# Redesigning an antibody Fv against a bacterial DUF2158 domain-containing protein

Target, a DUF2158 domain-containing protein: MANYKVGSVVRLRSGGPDMTIKSIIGKEKKMPFTLIDAAWKDKGLNDGDPICVWFEGNTSKEDGFSLDLLDLIK

Starting Fv, numbered sequentially along each chain: VH: QVQLKQSDAELVKPGASVKISCKASGYTFTIYIDHWVKQKPEQGLDWIGYIFDYFGTTKYNEKFKDKVTLTADKSSSTASMHLNSLTSEDSAVYFCKREEYDLFYWGQGTTLTVSS VL: DILMTQSHKFMSTSVGDRVSITCKASQDVEIYVAWYQQKPGRSPKVLIYSASNRYTGVPDRFTGSGSGTDFTLTISNVQSEDLTDYFCQQENEPPFTFGVGTKLELK

Structure prediction before any mutation:
Amino acid sequence: MANYKVGSVVRLRSGGPDMTIKSIIGKEKKMPFTLIDAAWKDKGLNDGDPICVWFEGNTSKEDGFSLDLLDLIK
Amino acid sequence: QVQLKQSDAELVKPGASVKISCKASGYTFTIYIDHWVKQKPEQGLDWIGYIFDYFGTTKYNEKFKDKVTLTADKSSSTASMHLNSLTSEDSAVYFCKREEYDLFYWGQGTTLTVSS
Amino acid sequence: DILMTQSHKFMSTSVGDRVSITCKASQDVEIYVAWYQQKPGRSPKVLIYSASNRYTGVPDRFTGSGSGTDFTLTISNVQSEDLTDYFCQQENEPPFTFGVGTKLELK
């Protein structure tokens, strides 16, 4: 099984930019991670799903993704 | 480096409304939580509420929910606290605290004086 | 609301001493307690979060401990700049209430 961790590089299976995993929902049991993770879970994500960062030009982007949508690149 | 700057001190009359802002200067991401805290002279700290700026979702201390409305504009990294129907009991220093995972930032505080 | 009780509003100490400031929660808050230092006219500064995690840049002489209802901030080798106010806050459930504070004074 692919080993997804903070710092891993992933991409949407449909294509698009490489993204870096910044945080993994449910991995850290301390504030503010618990509040942030709960908010993502209220929006339909689950423990183990990553919060990813990437750039579009010089603009940073952040979003959460279901692992089911991602490929591990490295 | 990120700095969290709050709006200037306010002197207002009873019954008025005020907006206190909290804005990051410098580079920052968009996933963080902004808390608001009230401190009266010689008294403790009261937690007012938080906003998760990315989604705009809020949680209020019941004590303040009819007094306070929290809003955010994540594109400008700015959170705002709106206080309505001001009375002398609202005179205090108000702080914002931003939590970005392991990074914590406090604003410098905004003094609100409600005087007739 | 969870009441956070700091039993000593004032504590006297000397530079170089070891002092422990206590905070008791009215119900189980697990490990979700933070400790803050506040100097007159300034914003609170986080020292400890989640009971025992020292915030980046905070000197090693500050140590947090405890879980459940009983929490302690220990300052070893007290320095003159440590003679100020300390607050605990529970972060287990809203409202995230604070203790009333403990002022650390020169003996």
């Amino acid at each position: 099984m692919a080993n997804y961790k903070v710092g891993s590089v992933v991409r949407l299976r449909s294509g698009g930019p490489d993204m870096t995993i910044k945080s993994i929902i449910g991995k850290e049991k301390k504030m503010p991670f618990t509040l942030i993770d709960a908010a993502w879970k209220d929006k339909g994500l689950n423990d183990g799903d990553p919060i990813c960062v990437w750039f579009e030009g010089n603009t940073s982007k952040e979003d959460g993704f279901s692992l089911d949508l991602l490929d591990l690149i490295k | 480096q990120v700095q969290l700057k709050q709006s200037d001190a306010e002197l207002v009359k009873p019954g008025a409304s005020v907006k206190i802002s909290c804005k990051a200067s410098g580079y920052t991401f968009t996933i963080y939580i902004d808390h608001w805290v009230k401190q009266k002279p010689e008294q403790g700290l009261d937690w007012i509420g938080y906003i998760f700026d990315y989604f705009g979702t809020t949680k209020y201390n019941e004590k303040f929910k009819d007094k306070v409305t929290l809003t955010a504009d994540k594109s400008s990294s700015t959170a705002s606290m709106h206080l309505n129907s001001l009375t002398s009991e609202d005179s205090a220093v108000y702080f914002c605290k931003r939590e970005e995972y392991d990074l914590f930032y406090w604003g410098q505080g905004t003094t609100l004086t409600v005087s007739s | 609301d969870i009441l956070m009780t700091q039993s000593h509003k004032f504590m006297s100490t000397s530079v170089g001493d070891r002092v422990s400031i206590t905070c008791k929660a009215s119900q189980d808050v697990e490990i979700y307690v933070a400790w803050y230092q506040q100097k007159p006219g300034r914003s609170p500064k986080v020292l400890i979060y989640s009971a025992s995690n020292r915030y980046t840049g905070v000197p090693d002489r500050f140590t947090g401990s405890g879980s459940g209802t009983d929490f302690t901030l220990t300052i070893s080798n007290v320095q003159s700049e440590d003679l100020t106010d300390y607050f605990c806050q529970q972060e287990n459930e809203p409202p995230f209430t604070f203790g009333v504070g403990t002022k650390l004074e020169l003996k």

The structures here are computed rather than measured, so every effect on binding is a prediction.

## Step 1: VH 54 and 99

We change VH tyrosine 54 to phenylalanine and VH glutamate 99 to aspartate. Tyr54 lies against the target's Trp40 and hydrogen-bonds to its Asp63 and Glu62 backbone, while Glu99 touches target Pro32. Relative to the starting design, the pair is predicted to bind better, and it becomes the parent.

Phe54 keeps Trp40 without the hydrogen bonds, Asp99 keeps Pro32, and VH Thr28 gains a hydrogen bond to target Ser60. The ring seems to matter more than its hydroxyl, though either change could explain the gain.

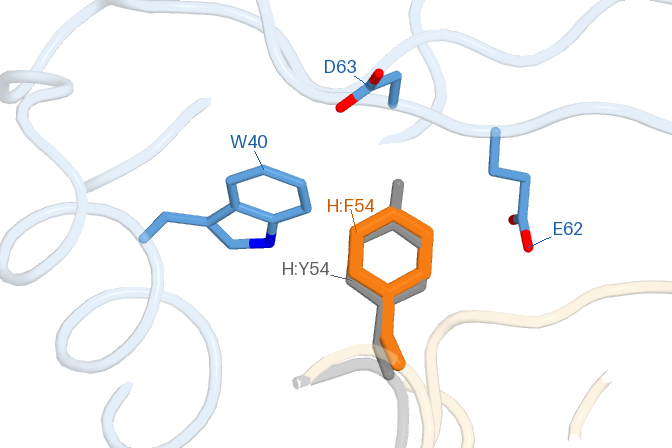
VH tyrosine 54 to phenylalanine beside target Trp40, Glu62 and Asp63, with the old side chain gray, the new one orange and the target blue. Dashes in these pictures mark polar contacts in a single prediction; some don't hold up in repeat predictions, and the text doesn't count them.

## Step 2: VH 29 and 102

VH phenylalanine 29, which rests on the target's Val53, Ser60 and Glu62, goes to leucine. So does VH aspartate 102, next to target Phe33. The computed verdict is a badly impaired binder, and the parent stays.

Leu102 still meets Phe33, but Leu29 only grazes the target, and the salt bridge from VH Glu100 to target Lys22 disappears. Leucine may be giving up the ring's packing with nothing in return.

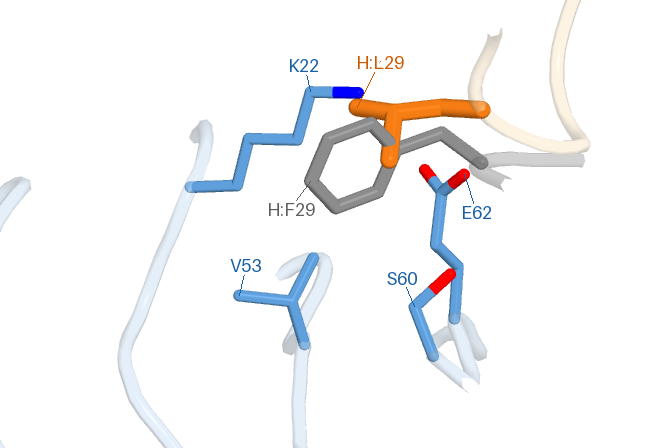
VH phenylalanine 29 to leucine, with target Lys22, Val53, Ser60 and Glu62.

## Step 3: VH 29, 31 and 52, VL 32

In VH, phenylalanine 29 goes to valine, isoleucine 31 to threonine and phenylalanine 52 to tryptophan; VL tyrosine 32 goes to phenylalanine. On the target, Ile31 touches Trp40 and Glu62, Phe52 covers Ile36 and Ala39, and Tyr32 meets Lys30 and Met31. In silico, this looks like a major downgrade.

The model cannot place the Fv reliably, so there are no new contacts to read and no single change to blame.

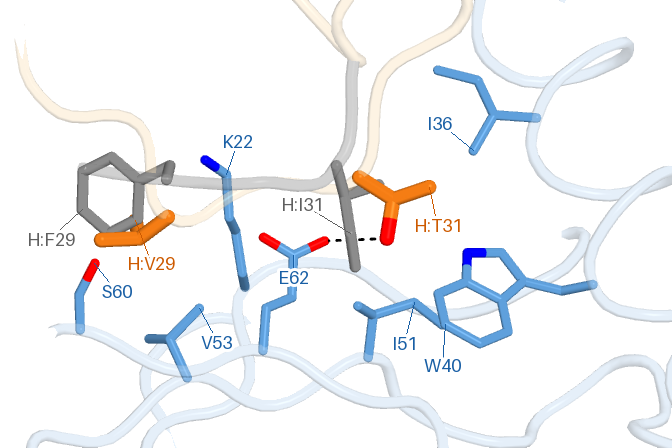
VH isoleucine 31 to threonine and phenylalanine 29 to valine, near target Trp40, Val53, Ser60 and Glu62.

## Step 4: VH 29 and VL 50

Next come VH phenylalanine 29 to tryptophan, over the target's Val53 patch, and VL serine 50 to arginine. Ser50 touches target Lys30 and hydrogen-bonds to the backbone of target Met31. In this model, the changes leave the Fv far worse at binding.

No dependable pose emerges. Both side chains grow, and arginine brings positive charge toward a lysine-bearing loop, so crowding and repulsion are both plausible.

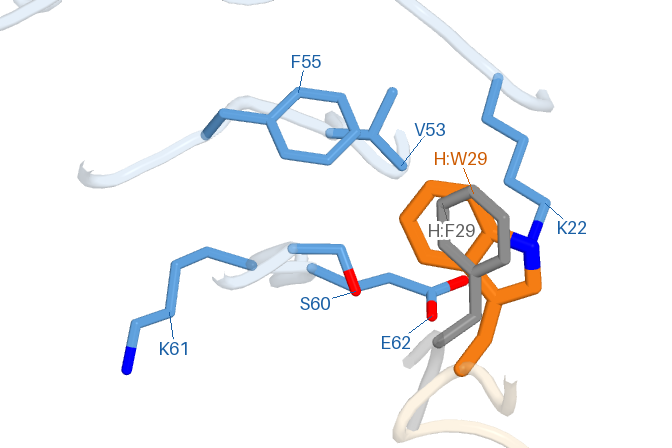
VH phenylalanine 29 to tryptophan, with target Val53, Phe55, Ser60 and Glu62.

## Step 5: VH 30 and 31, VL 49 and 96

We change VH threonine 30 to proline and isoleucine 31 to valine, both hydrogen-bonded to the target's Glu62. VL tyrosine 49, against target Lys30, goes to leucine, and VL phenylalanine 96, brushing target Met31, to isoleucine. Together they produce essentially no net change in predicted binding, so we keep the parent.

Pro30 trades hydrogen bonds for packing along target Ser60 to Glu62, and Val31 keeps the backbone bond. Neither new VL residue holds a steady contact. The lost contacts may be minor, or offset by the new packing.

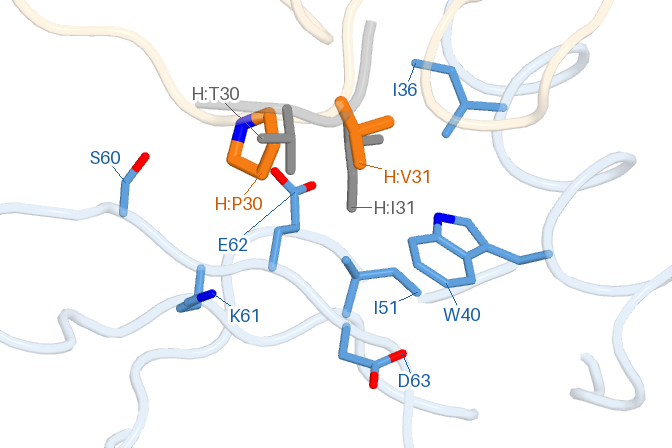
VH isoleucine 31 to valine and threonine 30 to proline, near target Trp40, Ser60, Lys61 and Glu62.

## Step 6: VH 101 and VL 50

VH tyrosine 101, nestled among the target's Lys22, Ser23, Phe33 and Ile36, goes to arginine. VL serine 50, on the Lys30 loop, goes to glycine. With these changes, predicted binding is diminished.

Arg101 retains Phe33 and hydrogen-bonds to the Lys22 backbone but loses Ile36, while Gly50 makes no lasting contact. A flexible cation probably fills this partly hydrophobic site less well than tyrosine, although losing the serine may also cost something.

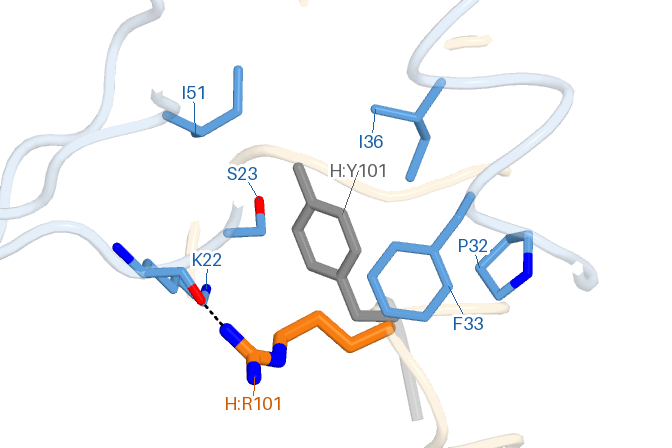
VH tyrosine 101 to arginine, with target Lys22, Ser23, Phe33 and Ile36.

## Step 7: VH 50 and 54

VH tyrosine 50 goes to serine and VH phenylalanine 54 to isoleucine. These rings lie on the target's Leu35 and Trp40, respectively. Against the parent, the variant is expected to bind far worse.

Its placement is too uncertain to interpret. Removing both rings presumably strips much of the hydrophobic cover from the target's helix.

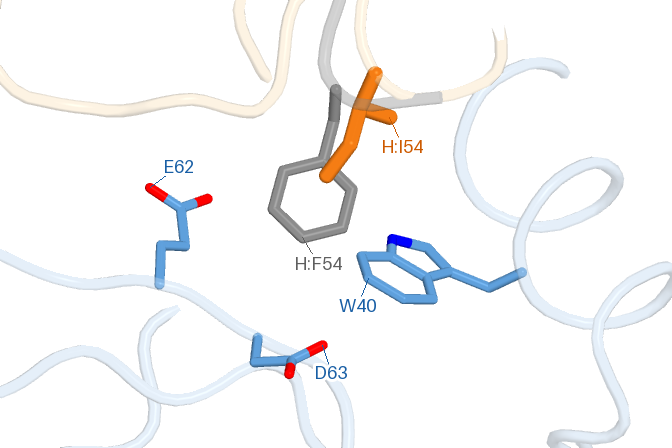
VH phenylalanine 54 to isoleucine, with target Trp40, Glu62 and Asp63.

## Step 8: VH 29 and 104

We change VH phenylalanine 29, still on the target's Val53, Ser60 and Glu62, to glutamate, and VH phenylalanine 104, on target Pro32, to tyrosine. The modelled verdict is an improved binder, which becomes the new parent.

Glu29 forms a salt bridge with target Lys22, despite sitting near the like-charged Glu62. Tyr104 contacts target Met31 and hydrogen-bonds to its backbone. VH Tyr101 gains a hydrogen bond to Glu62, while VH Thr28 loses its bonds to Ser60. Unlike the nonpolar replacements at 29, glutamate offers a charge pair in exchange for the ring, which may explain the difference, but Tyr104 could equally be responsible.

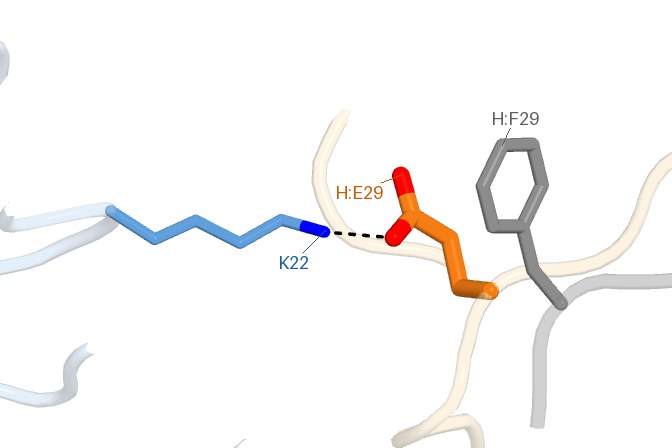
VH phenylalanine 29 to glutamate beside target Lys22, with the old binder laid onto the new pose.

## Step 9: VH 54 and 55, VL 32 and 50

In VH, phenylalanine 54 goes to serine and phenylalanine 55 to methionine. Both touch the target's Trp40, and Phe55 also spans Ala39 and Lys43. In VL, tyrosine 32 goes to glutamine and serine 50 to threonine; both now contact target Lys29. Computationally, this is a steep downgrade.

Met55 preserves the old contacts and Thr50 shifts to target Lys30, but Ser54 lets go of Trp40 and Gln32 only skims the loop. The missing rings at VH 54 and VL 32 are the likeliest causes.

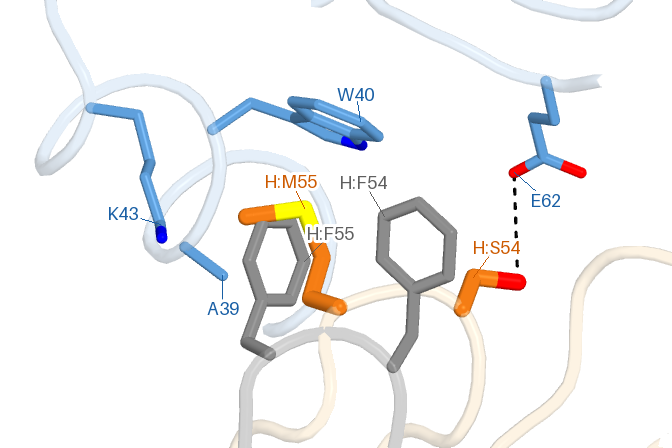
VH phenylalanine 55 to methionine and phenylalanine 54 to serine, near target Ala39, Trp40 and Lys43.

## Step 10: VH 52 and 102

VH phenylalanine 52, on the target's Ile36 and Ala39, goes to leucine. VH aspartate 102, now salt-bridged to target Lys30, goes to glutamate. The model leaves the Fv about as good a binder as before, and the parent stands.

Leu52 makes only glancing contact and Glu102 loses the bridge, but VH Ile31 picks up target Trp40 and VH Ile33 picks up Ile36. Neighbours seem able to compensate for a smaller residue at 52.

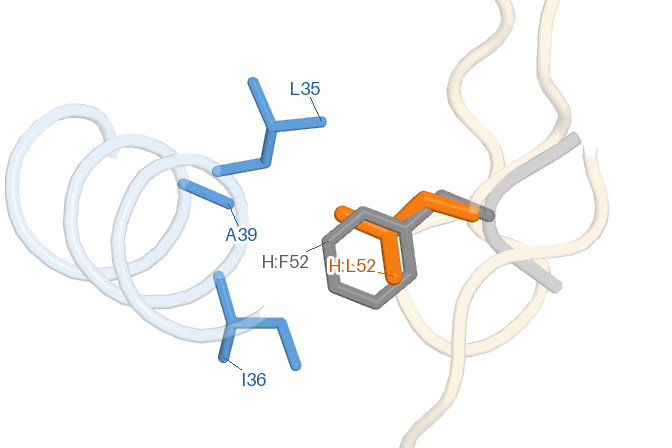
VH phenylalanine 52 to leucine, with target Leu35, Ile36 and Ala39.

## Step 11: VH 55 and 101, VL 50 and 91

VH phenylalanine 55 goes to arginine and VH tyrosine 101 to alanine, while VL serine 50 and glutamate 91 both go to tyrosine. The VH rings sit by the target's Trp40 and Phe33, respectively; Ser50 bonds to its Lys29 backbone, and Glu91 touches its Met31. The set produces a large predicted loss in binding.

No convincing complex results. Alanine would leave the Tyr101 site empty, and arginine would face target Lys43, but these remain conjectures.

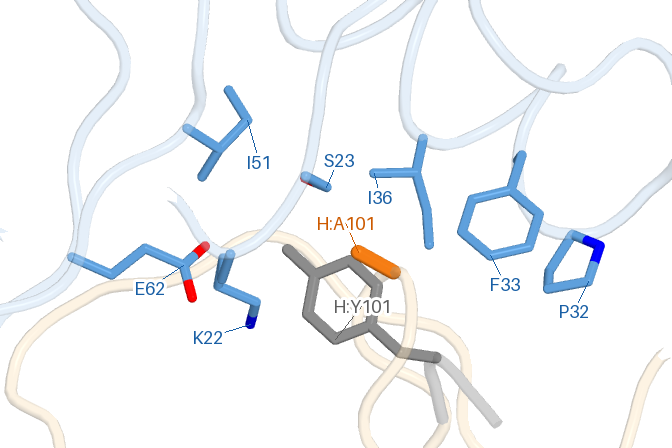
VH tyrosine 101 to alanine, with target Lys22, Phe33, Ile36 and Glu62.

## Step 12: VH 31, 54 and 99, VL 96

In VH we change isoleucine 31 to leucine, phenylalanine 54 to isoleucine and aspartate 99 to glycine, and in VL phenylalanine 96 to alanine. In that order, the old residues touch the target's Ile36 and Glu62, Trp40, Pro32, and Met31 and Leu35. With these in place, modelled binding is greatly diminished.

The pose is unresolved. Ile54 is shared with step 7, which casts suspicion on it without isolating it.

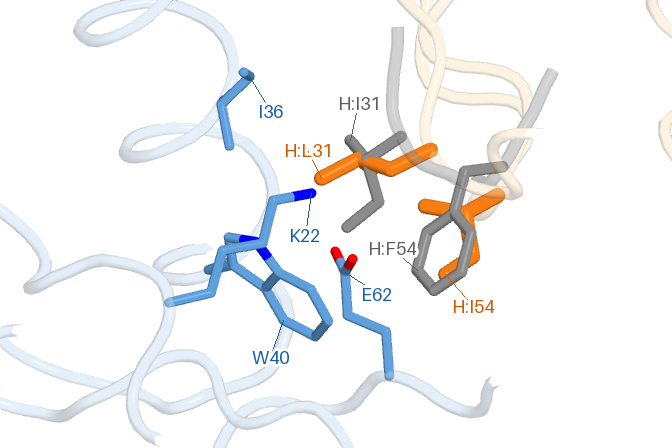
VH isoleucine 31 to leucine and phenylalanine 54 to isoleucine, near target Ile36, Trp40 and Glu62.

## Step 13: VH 33, 52 and 57, VL 94

VH isoleucine 33, on the target's Leu35, goes to valine, and VH phenylalanine 52, on its Ile36 and Ala39, to isoleucine. VH threonine 57 and VL proline 94, neither in steady contact, both go to leucine. Relative to the parent, this is predicted to bind better, and we carry it forward.

Val33 reaches target Pro32 and Ile36 as well as Leu35, Ile52 moves onto Leu35, and VH Ile31 gains Trp40. Leu57 brushes Ala39, Leu94 stays clear, and the bridge from VH Asp102 to target Lys30 is lost. Smaller branched side chains may let the helix seat more snugly, though the changes cannot be credited separately.

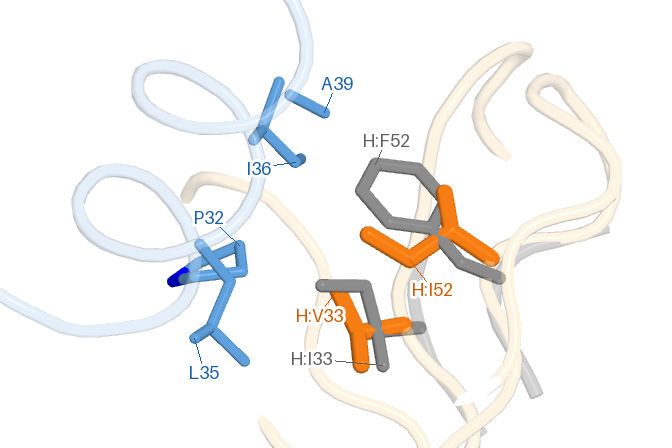
VH isoleucine 33 to valine and phenylalanine 52 to isoleucine, with target Pro32, Leu35, Ile36 and Ala39.

## Step 14: VH 101 and VL 91

VH tyrosine 101 goes to tryptophan and VL glutamate 91 to phenylalanine. Tyr101 contacts the target's Lys22, Phe33 and Ile36 and hydrogen-bonds to its Glu62; Glu91 touches its Met31. The predicted verdict is an impaired binder.

Trp101 adds target Ser23 but loses Ile36 and the hydrogen bond, suggesting that a bigger ring fits less well. Phe91 adds target Lys30, but also removes a negative charge near that lysine.

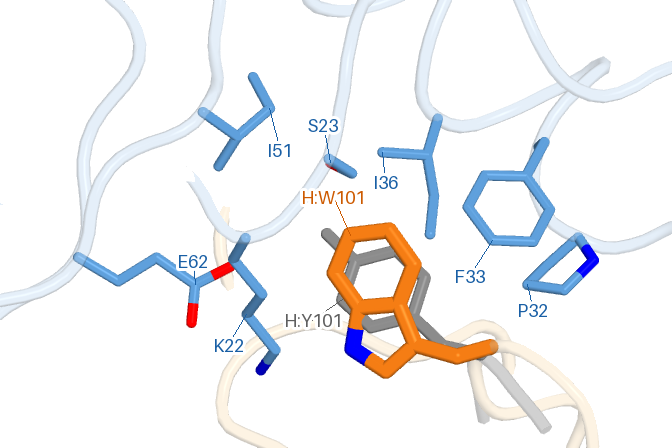
VH tyrosine 101 to tryptophan, with target Lys22, Ser23, Phe33, Ile36 and Glu62.

## Step 15: VH 54 and 101

VH phenylalanine 54, on the target's Trp40, goes to methionine, and VH tyrosine 101, between its Lys22 and Phe33, to isoleucine. In silico, this looks like a severe downgrade, so the parent stays.

Met54 makes only faint contact and Ile101 keeps just Phe33. VH Thr30 and Ile31 pick up target Lys22, evidently without making up the loss. Hydrophobicity alone seems a poor substitute for these rings.

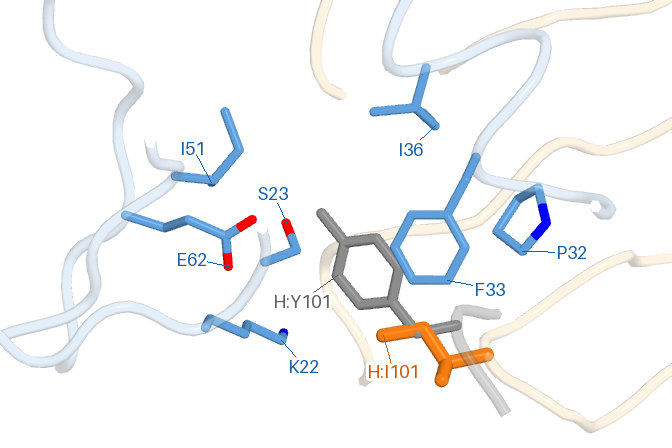
VH tyrosine 101 to isoleucine, with target Lys22, Phe33, Ile36 and Glu62.

## The resulting design

The best design is that of step 13, which also carries the changes from steps 1 and 8. It is predicted to bind far better than the start, with a confidently modelled interface.

Its sequence: VH: QVQLKQSDAELVKPGASVKISCKASGYTETIYVDHWVKQKPEQGLDWIGYIIDFFGLTKYNEKFKDKVTLTADKSSSTASMHLNSLTSEDSAVYFCKRDEYDLYYWGQGTTLTVSS VL: DILMTQSHKFMSTSVGDRVSITCKASQDVEIYVAWYQQKPGRSPKVLIYSASNRYTGVPDRFTGSGSGTDFTLTISNVQSEDLTDYFCQQENELPFTFGVGTKLELK

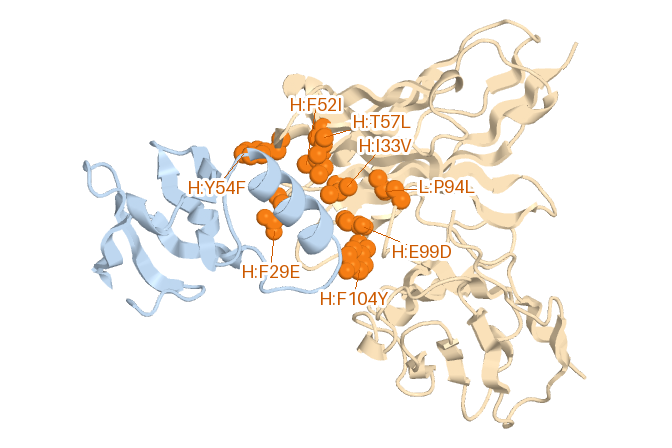
The final complex, with the target pale blue, the binder pale orange and side chains that differ from the start as orange spheres.

## What this target wants

The predictions favor hydrophobic cover for the target's helical stretch from Pro32 to Lys43. That means aromatic rings at VH 54 and 55 against Trp40 and at VH 50 against Leu35, with compact branched residues at VH 31, 33 and 52. Tyrosine is preferred at VH 101, where it packs on target Phe33 and Ile36 while bonding to Glu62.

At the edges, the favored design uses polar partners: VH Glu29 for target Lys22, VH Tyr104 for the Met31 backbone, and VL Ser50 for the Lys29 backbone, with VL Tyr32 alongside. The salt bridge from VH 102 appears dispensable.

The models argue against a non-aromatic residue at VH 54, replacing VH Tyr101 or VL Ser50, trading VH Phe29 for another nonpolar residue, and putting arginine near the target's lysines. Every change came in company, so these preferences are inferred from combinations.